Client: The target is a DUF551 domain-containing protein from Gammaproteobacteria, and the binder is a nanobody.
Target sequence: MNWIEIKEKYPEQWLLVEADKAHTTPSKRRHLDRISVLEQCSDGSSAFKSYREILNVFPDREYYYVHTS
Starting nanobody: QVQLQESGGGLVQAGGSLRLSCATSTHNLNKYLLAWFRQAPGKEREFVAVLAAKYDLTDYANSVKNRFTISRDNAKNTVYLQMNSLKPEDTAVYYCAAGKLSRGSPKAEGFDNWGQGTQVTVSS

The two are predicted to dock like this:
Amino acid sequence: MNWIEIKEKYPEQWLLVEADKAHTTPSKRRHLDRISVLEQCSDGSSAFKSYREILNVFPDREYYYVHTS
Amino acid sequence: QVQLQESGGGLVQAGGSLRLSCATSTHNLNKYLLAWFRQAPGKEREFVAVLAAKYDLTDYANSVKNRFTISRDNAKNTVYLQMNSLKPEDTAVYYCAAGKLSRGSPKAEGFDNWGQGTQVTVSS
Repeated sequence: MNWIEIKEKYPEQWLLVEADKAHTTPSKRRHLDRISVLEQCSDGSSAFKSYREILNVFPDREYYYVHTS
Repeated sequence: QVQLQESGGGLVQAGGSLRLSCATSTHNLNKYLLAWFRQAPGKEREFVAVLAAKYDLTDYANSVKNRFTISRDNAKNTVYLQMNSLKPEDTAVYYCAAGKLSRGSPKAEGFDNWGQGTQVTVSS
């Protein structure tokens, strides 16, 4: 899914996501081309805890915790 | 402590398929990092596949990618290893392992609960 599709499917939601495909723009911003949703989180603190947890297990992947609004 | 019991091992011809099961004593697989390891005679225990059940996130040893699939059934608290396109070099004792996800480590040292193992033999 792209970010537009994710915001439509998961409005006003904290998410833990994996970037399956991404690139860095000339302005040094990370653009997420293809995204998988790993967890729908109840708040930012739980999203961050889950982010730290999964990064410890699978450190070679690109994760984000984000709010869709 | 989670108790683990493997089943489904046996003798199969090369190119064949086999499904291993790992019955667990937990009521919540989502608390665990779950893995399969294997050990051939005279070799060290080798990583095969890992599942973080909470996230449905998996990883595999390069030697088994696209041939093996780790999965789970939450209702039965059971982990599976579907093994396709089996080769003689897949012959080993296969072990199910569990570690708490909160302590997260995909290495053998990160798993503190192990099953007894099930023998898989692949004939040429």
Every structure and every outcome here is computed; no binding has been measured. The first design combines Y55→F in CDR2 with L101→Q/S102→E in CDR3. At the start, Y55 packs against the target's L16, L38, E39, S50 and I54 and hydrogen-bonds to its E53. L101 also packs on E53, which S102 only grazes. What happens?

Consultant: Predicted affinity falls, so the start remains the best design so far. F55 keeps L16, S50 and I54 but loses the hydrogen bond and the packing on L38 and E39. Q101 makes only slight contact, while E102 now packs on E53. A likely reason is that phenylalanine has no hydroxyl to bond with, and E102 brings a negative charge to an acidic residue.

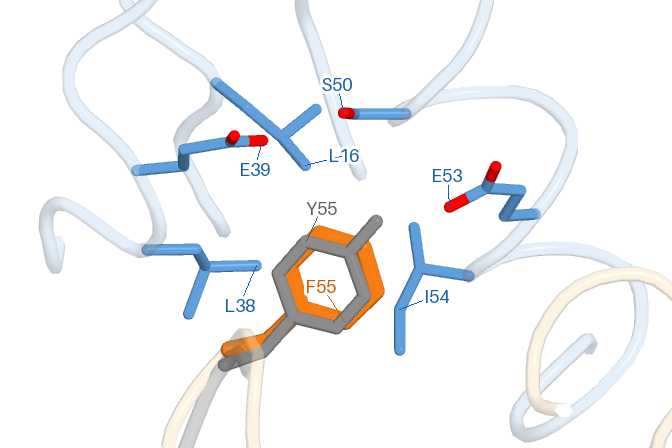
Close-up of Y55→F near target residues L16, L38, E39, S50, E53 and I54, with the old side chain gray, the new one orange and the target blue. Only one of the repeated predictions is pictured each time, with dashes for its possible hydrogen bonds; the text counts only contacts that most of the models share.

Client: Next, D59→G in CDR2 with S102→F/S105→Y in CDR3. D59 packs on the target's F58; S102 and S105 lie lightly against E53 and V57.

Consultant: This one falls too, and the start stays in place. Y105 does gain packing on the target's V57 and F58, but G59 touches F58 only faintly, and F102 just brushes N56. Glycine has no side chain to cover F58, which may cost more than the new tyrosine returns.

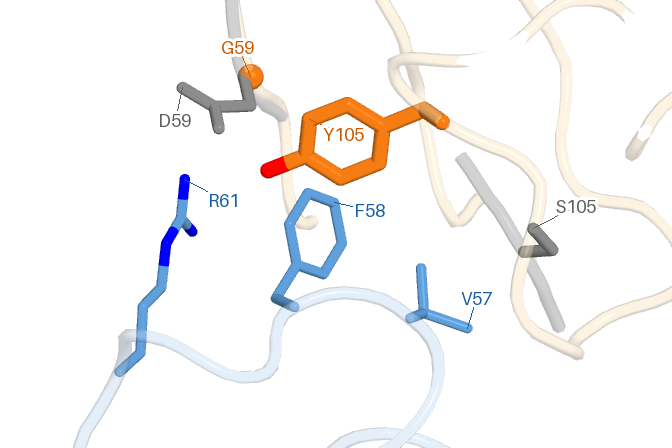
Close-up of S105→Y and D59→G by target residues V57, F58 and R61, with the old binder laid onto the new pose.

Client: What about L33→V in CDR1 with L101→R/S105→G in CDR3? L33 packs on the target's V57, L101 on E53, and S105 sits lightly by V57.

Consultant: Predicted affinity falls, although R101 forms a salt bridge with the target's E53 and the backbone of the binder's G104 gains a hydrogen bond to N56. V33 still packs on V57, but the binder's L57 loses Y63. Perhaps the smaller valine fills the site less well; the contacts don't settle it. The start is kept.

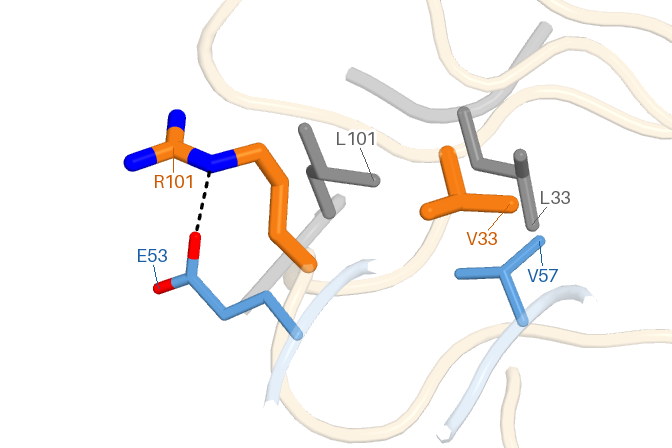
Close-up of L101→R and L33→V beside target residues E53 and V57.

Client: Now Y55→L/L57→S in CDR2, with S102→K in CDR3. Y55 has the contacts already described, L57 packs on the target's L38, I54, F58 and Y63, and S102 grazes E53.

Consultant: A sharp fall in predicted affinity, and the start holds. The model offers no dependable placement, so no new contacts can be read. Losing tyrosine's hydroxyl and replacing a greasy leucine with small, polar serine probably both hurt, but their shares can't be separated.

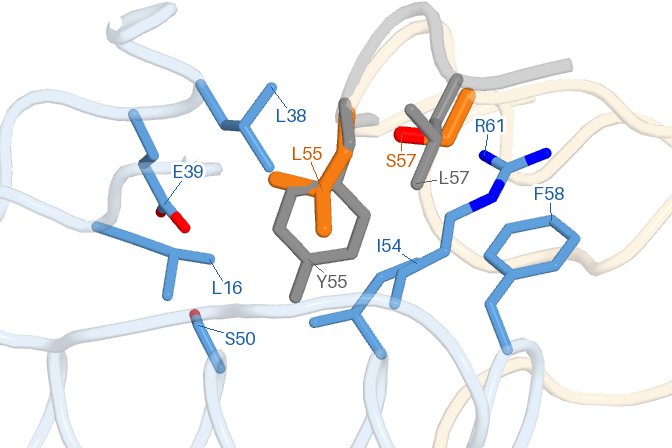
Close-up of Y55→L and L57→S with target residues L16, L38, E39, S50, I54, F58 and R61.

Client: Then Y55→N/D59→N in CDR2, plus P106→N in CDR3. Besides the Y55 contacts, D59 covers the target's F58 and P106 lightly meets N56 and V57.

Consultant: Again predicted affinity falls sharply, leaving the start as the best design so far. The pose is too uncertain to list contacts. Asparagine is polar but has no aromatic ring, so N55 likely gives up much of tyrosine's packing.

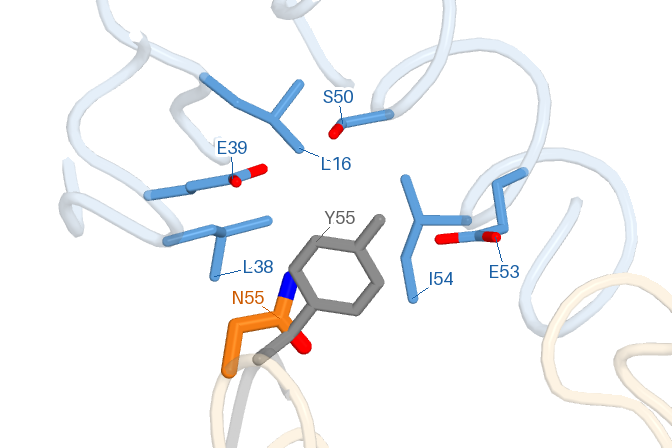
Close-up of Y55→N near target residues L16, L38, E39, S50, E53 and I54, with the variant laid onto the earlier design's pose.

Client: How does adding rings do: L57→F/D59→Y in CDR2, with L101→P in CDR3? These replace the L57 packing, the D59 contact with the target's F58 and the L101 contact with E53.

Consultant: It falls, even with more packing. F57 reaches the target's E18 and R61 while keeping L38, I54, F58 and Y63, and Y59 covers F58 and P59. Against that, K54 loses its salt bridge with E39, Y55 loses L16 and E39, and P101 hardly meets E53. The bulkier rings may gain surface at the expense of those neighbors. The start stays.

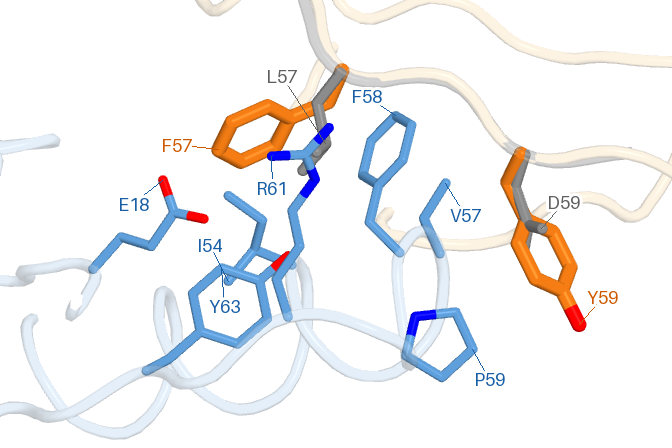
Close-up of L57→F and D59→Y around target residues E18, I54, V57, F58, P59, R61 and Y63, with the old binder laid onto the new pose.

Client: A52→G in CDR2 with L101→P/S102→Q in CDR3? A52 packs on the target's F58, L101 on E53, and S102 touches E53 lightly.

Consultant: Predicted affinity falls sharply and the start is retained. No trustworthy pose emerges. G52 removes even alanine's small methyl group from a spot facing F58, a plausible part of the loss.

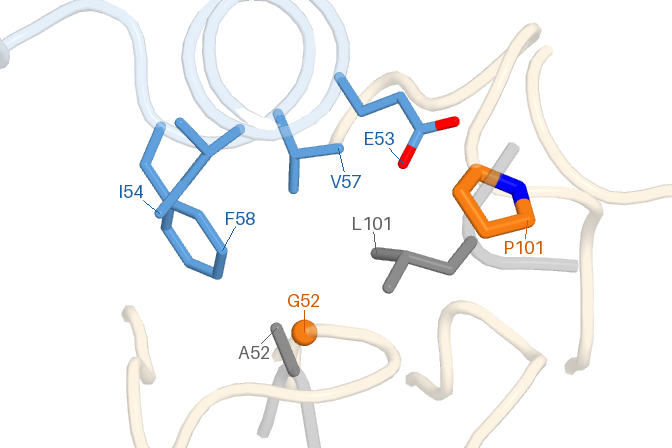
Close-up of L101→P and A52→G by target residues E53, I54, V57 and F58.

Client: A52→G returns, now with T58→V in CDR2 and L101→F in CDR3. T58 makes a hydrogen bond to the target's R61 through its backbone.

Consultant: Another sharp fall, so nothing carries forward. The new contacts are unresolved. The T58 bond doesn't use its side chain, so its loss can't simply be blamed on valine; the missing methyl at 52 is again a possible contributor.

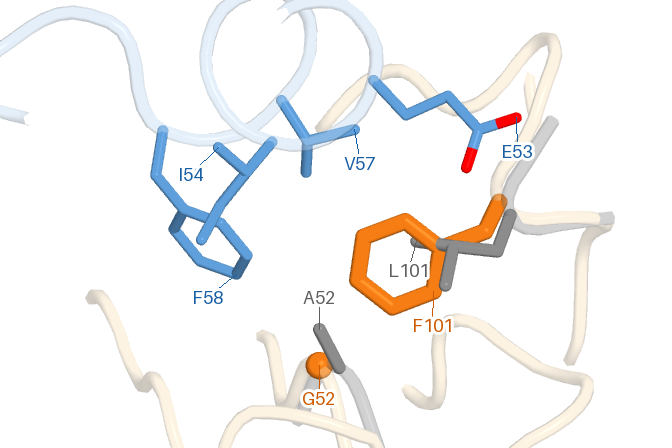
Close-up of L101→F and A52→G by target residues E53, I54, V57 and F58.

Client: V50→T/D59→S in CDR2, with L101→G in CDR3? V50 and D59 both pack on the target's F58, and L101 on E53.

Consultant: Predicted affinity falls, though not as steeply as in the last two designs, and the start stands. The placement is unclear. Threonine is more polar than valine, which may suit aromatic F58 less well.

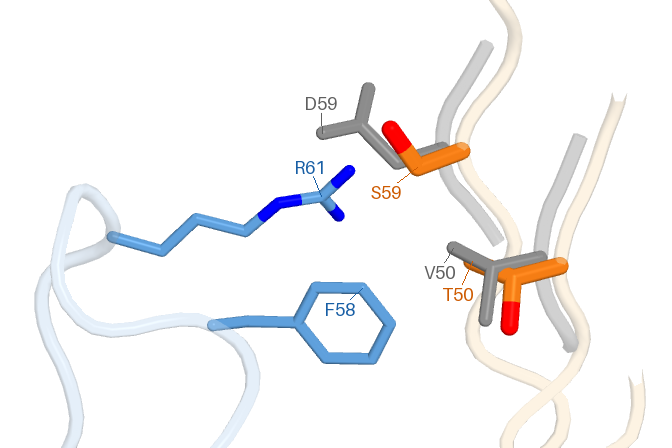
Close-up of D59→S and V50→T by target residues F58 and R61.

Client: Next is A52→Q/D59→T in CDR2, with S102→V in CDR3. The first two positions pack on the target's F58; S102 only skims E53.

Consultant: It falls sharply, and the start is still ahead. Here too the model can't place the binder reliably. Q52 is larger but polar, so size alone may not be what position 52 needs.

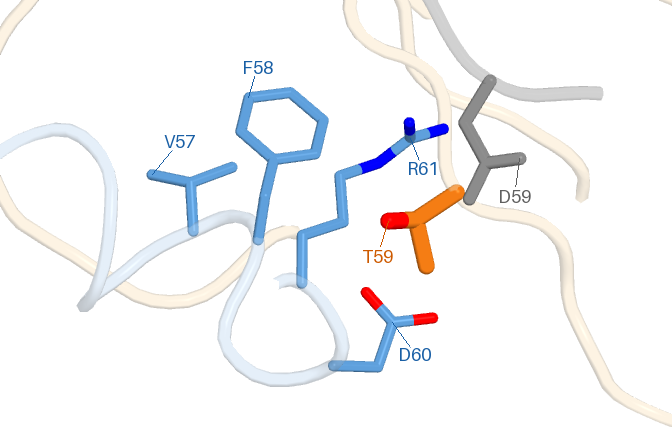
Close-up of D59→T near target residues V57, F58, D60 and R61.

Client: Three CDR2 changes together: Y55→F/L57→I/D59→M. They replace the broad tyrosine contacts, the L57 packing and the D59 contact with the target's F58.

Consultant: Predicted affinity falls, and the start is kept. Most packing survives: F55 holds L16, E39, S50 and I54, I57 holds L38, I54 and F58, and M59 stays on F58. Gone are the Y55 hydrogen bond to E53 and the L57 contact with Y63. The missing hydroxyl is a likely factor.

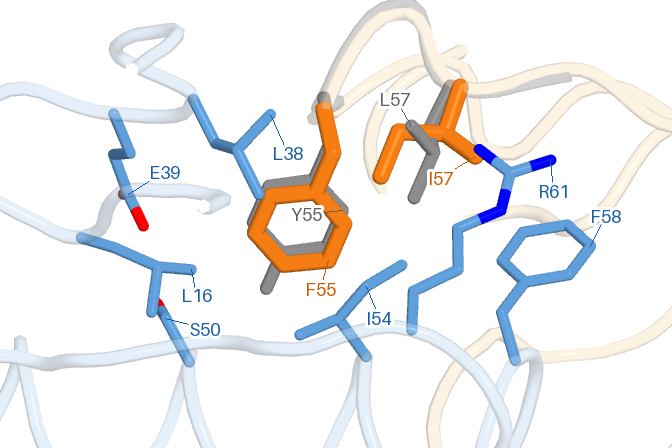
Close-up of Y55→F and L57→I with target residues L16, L38, E39, S50, I54, F58 and R61.

Client: Y55→N comes back, with L101→I/S105→D in CDR3. L101 packs on the target's E53 and S105 lies near V57.

Consultant: Predicted affinity drops sharply, so the start remains. No pose is firm enough to read. As before, N55 lacks the aromatic ring, and D105 would put a charge near hydrophobic V57.

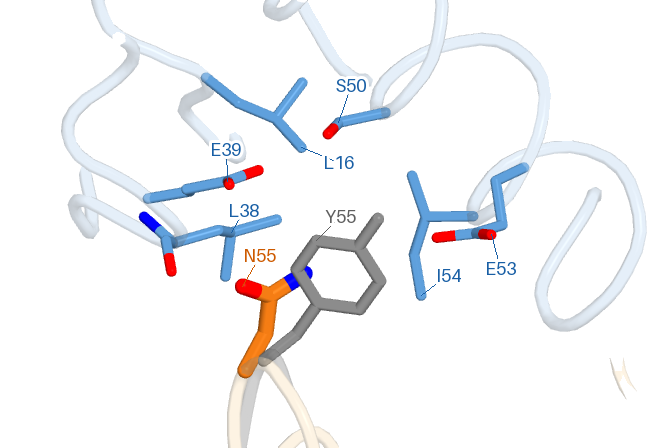
Close-up of Y55→N near target residues L16, L38, E39, S50, E53 and I54, with the variant laid onto the earlier design's pose.

Client: L33→A in CDR1, A52→V in CDR2 and S105→T in CDR3? The old residues pack on the target's V57, pack on F58 and touch V57 lightly, in that order.

Consultant: It falls, and the start is kept. V52 now reaches the target's I54 and V57 as well as F58, and D59 gains a salt bridge with R61. Y55 moves its hydrogen bond from E53 to E39 and loses S50. A33 only grazes V57, so the shorter side chain may leave a gap there.

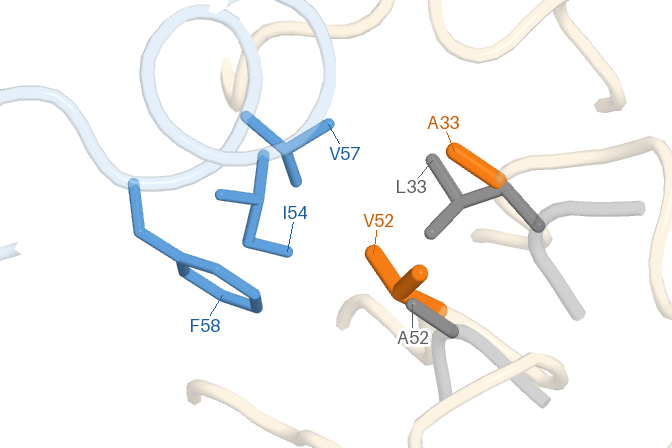
Close-up of A52→V and L33→A by target residues I54, V57 and F58.

Client: Keep A52→V/S105→T, leave L33 alone, and add N30→D in CDR1. N30 has no steady contact with the target.

Consultant: Predicted affinity rises, and all three changes carry forward into a new best design so far. V52 again covers the target's I54, V57 and F58, D59 pairs with R61, and Y55 bonds to E39. D30 and T105 have no steady contact. The larger hydrophobic valine plausibly helps, but the previous design had those gains too, so either keeping L33 or adding D30 could make the difference.

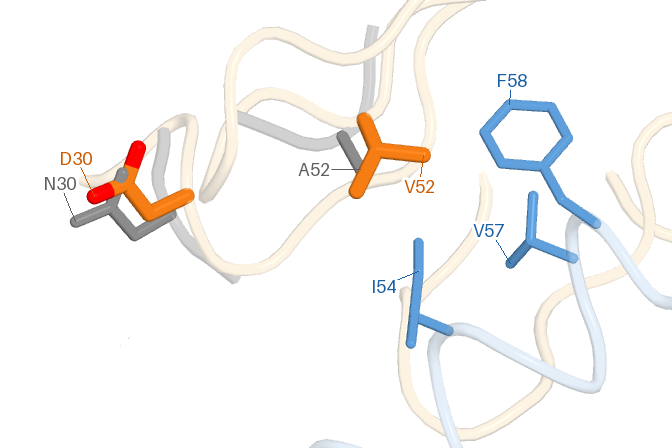
Close-up of A52→V and N30→D by target residues I54, V57 and F58.

Client: From that design, L33→E in CDR1 with K54→E/D59→G in CDR2. L33 packs on the target's V57, K54 has a salt bridge with E39, and D59 packs on F58 and pairs with R61.

Consultant: A sharp fall, so the new best is unchanged. The pose is unresolved, but the charges suggest why: E54 would face acidic E39 with the same charge, and G59 can't pair with R61.

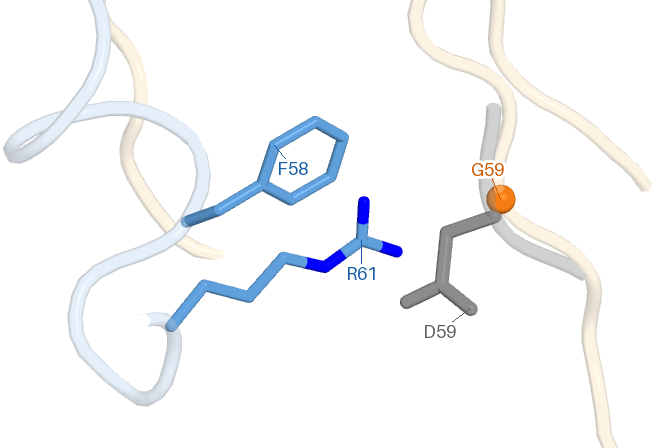
Close-up of D59→G by target residues F58 and R61, with the variant laid onto the earlier design's pose.

Client: L33→K in CDR1 with V52→S/L57→F in CDR2? V52 packs on the target's I54, V57 and F58; L57 packs on I54, F58 and Y63.

Consultant: Predicted affinity falls sharply, and none of it is kept. Contacts can't be read with confidence. Charged K33 and polar S52 both replace hydrophobic side chains facing hydrophobic target residues, a probable mismatch.

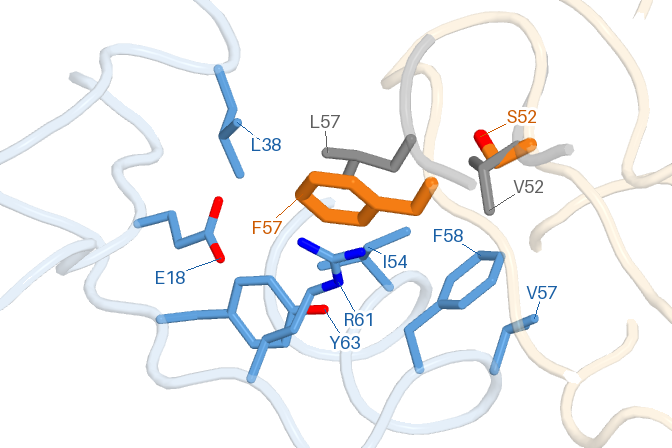
Close-up of L57→F and V52→S around target residues E18, L38, I54, V57, F58, R61 and Y63.

Client: Now CDR3 only: K100→Y/P106→T/A108→E. P106 packs on the target's V57, while K100 and A108 have no steady contact.

Consultant: It rises, and all three changes join the best design so far. Yet Y100 and E108 still make no steady contact, and T106 only lightly meets the target's V57 and F58. The contacts don't explain the gain, and no single change can claim it.

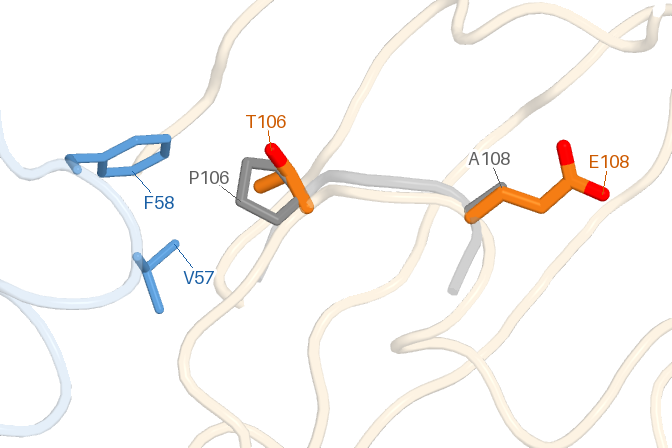
Close-up of P106→T and A108→E with target residues V57 and F58.

Client: L33→E in CDR1 with Y55→D/T58→Y in CDR2? Y55 packs on the target's L16, L38, E39 and I54 and hydrogen-bonds to E39; T58's backbone bonds to R61.

Consultant: Predicted affinity falls sharply, and the best design so far stays put. There is no reliable placement. D55 swaps a ring for a negative charge next to E39, so repulsion is a reasonable suspect.

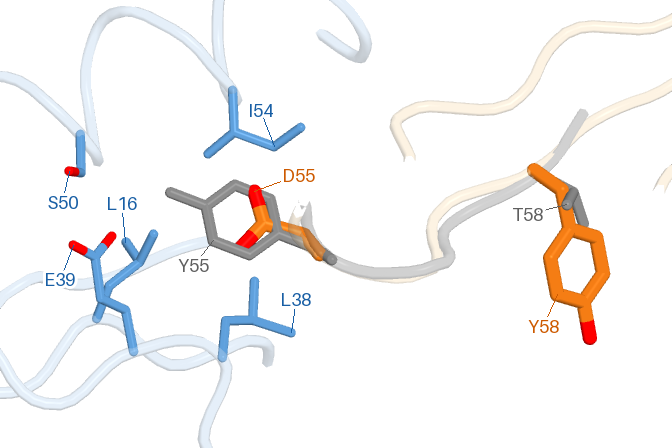
Close-up of Y55→D near target residues L16, L38, E39, S50 and I54, with the variant laid onto the earlier design's pose.

Client: Finally, V52→A in CDR2 with T105→S/E108→A in CDR3, restoring the starting residues at all three positions. V52 packs on the target's I54 and F58, T105 grazes V57, and E108 has no steady contact.

Consultant: A sharp fall, so these reversals are dropped. A52 keeps F58 but loses I54, and D59 loses its salt bridge with R61. L33 gains F58, L57 gains R61 and L101 packs on E53, without making up the deficit. Alanine's smaller hydrophobic surface is a likely part of it.

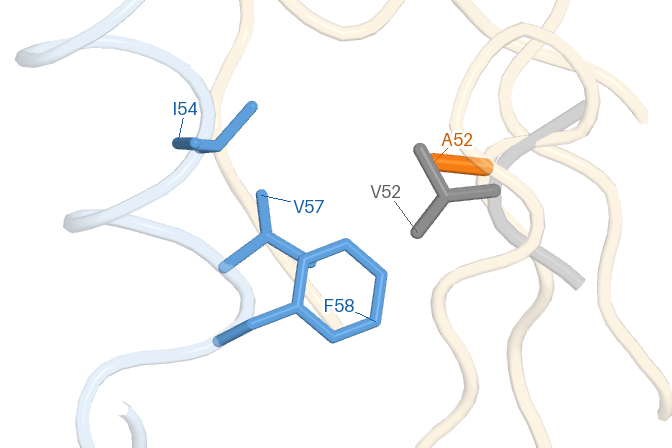
Close-up of V52→A by target residues I54, V57 and F58.

Client: Which design finishes best?

Consultant: The start plus N30→D/A52→V/K100→Y/S105→T/P106→T/A108→E. Its predicted affinity is far above the start's, with moderate confidence in the modelled interface.
Final nanobody: QVQLQESGGGLVQAGGSLRLSCATSTHNLDKYLLAWFRQAPGKEREFVAVLVAKYDLTDYANSVKNRFTISRDNAKNTVYLQMNSLKPEDTAVYYCAAGYLSRGTTKEEGFDNWGQGTQVTVSS

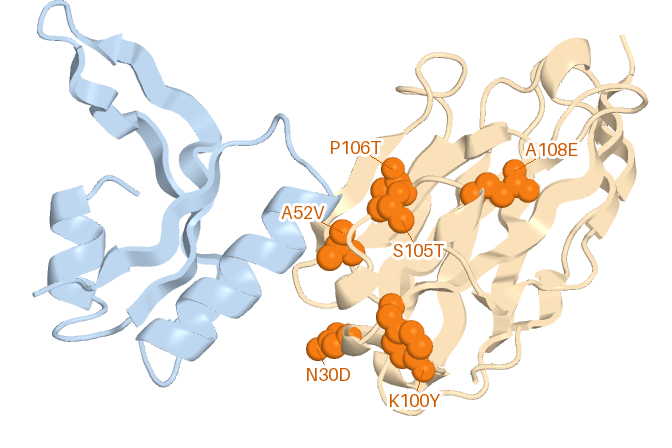
The whole final complex, with the target pale blue, the binder pale orange and the side chains that differ from the start shown as orange spheres.

Client: So what does this target want from a binder?

Consultant: The predictions favor a CDR2-centered interface. Since the changes came in groups, these are leanings, not proofs.

Position 55 favors tyrosine, which offers both a ring and a hydroxyl: every design with F, L, N or D there falls. Position 57 favors leucine against the target's L38, I54, F58 and Y63; designs with S, I or F all fall, so extra bulk is no sure gain. Position 52 favors a medium-sized hydrophobic side chain. Valine is in both the rising design and the final one, while designs with G, Q or S, or with valine returned to alanine, fall sharply.

At 33, keep leucine against V57: designs with V or A fall, and those with E or K fall sharply. V50 appears worth keeping on F58, though only threonine was tried. K54 suits acidic E39, and reversing its charge comes with a sharp fall. D59 can cover F58 and pair with R61; no replacement there accompanies a gain. T58 is best left alone, though its backbone bond leaves the side chain's role unclear.

In CDR3, more contact isn't reliably better: even a new salt bridge from position 101 to E53 comes with a fall. The helpful group at 100, 106 and 108 works for reasons the contacts don't show. Above all, avoid polar or charged side chains facing the hydrophobic patch, negative charges near E39 and E53, and trading established CDR2 contacts for sheer size.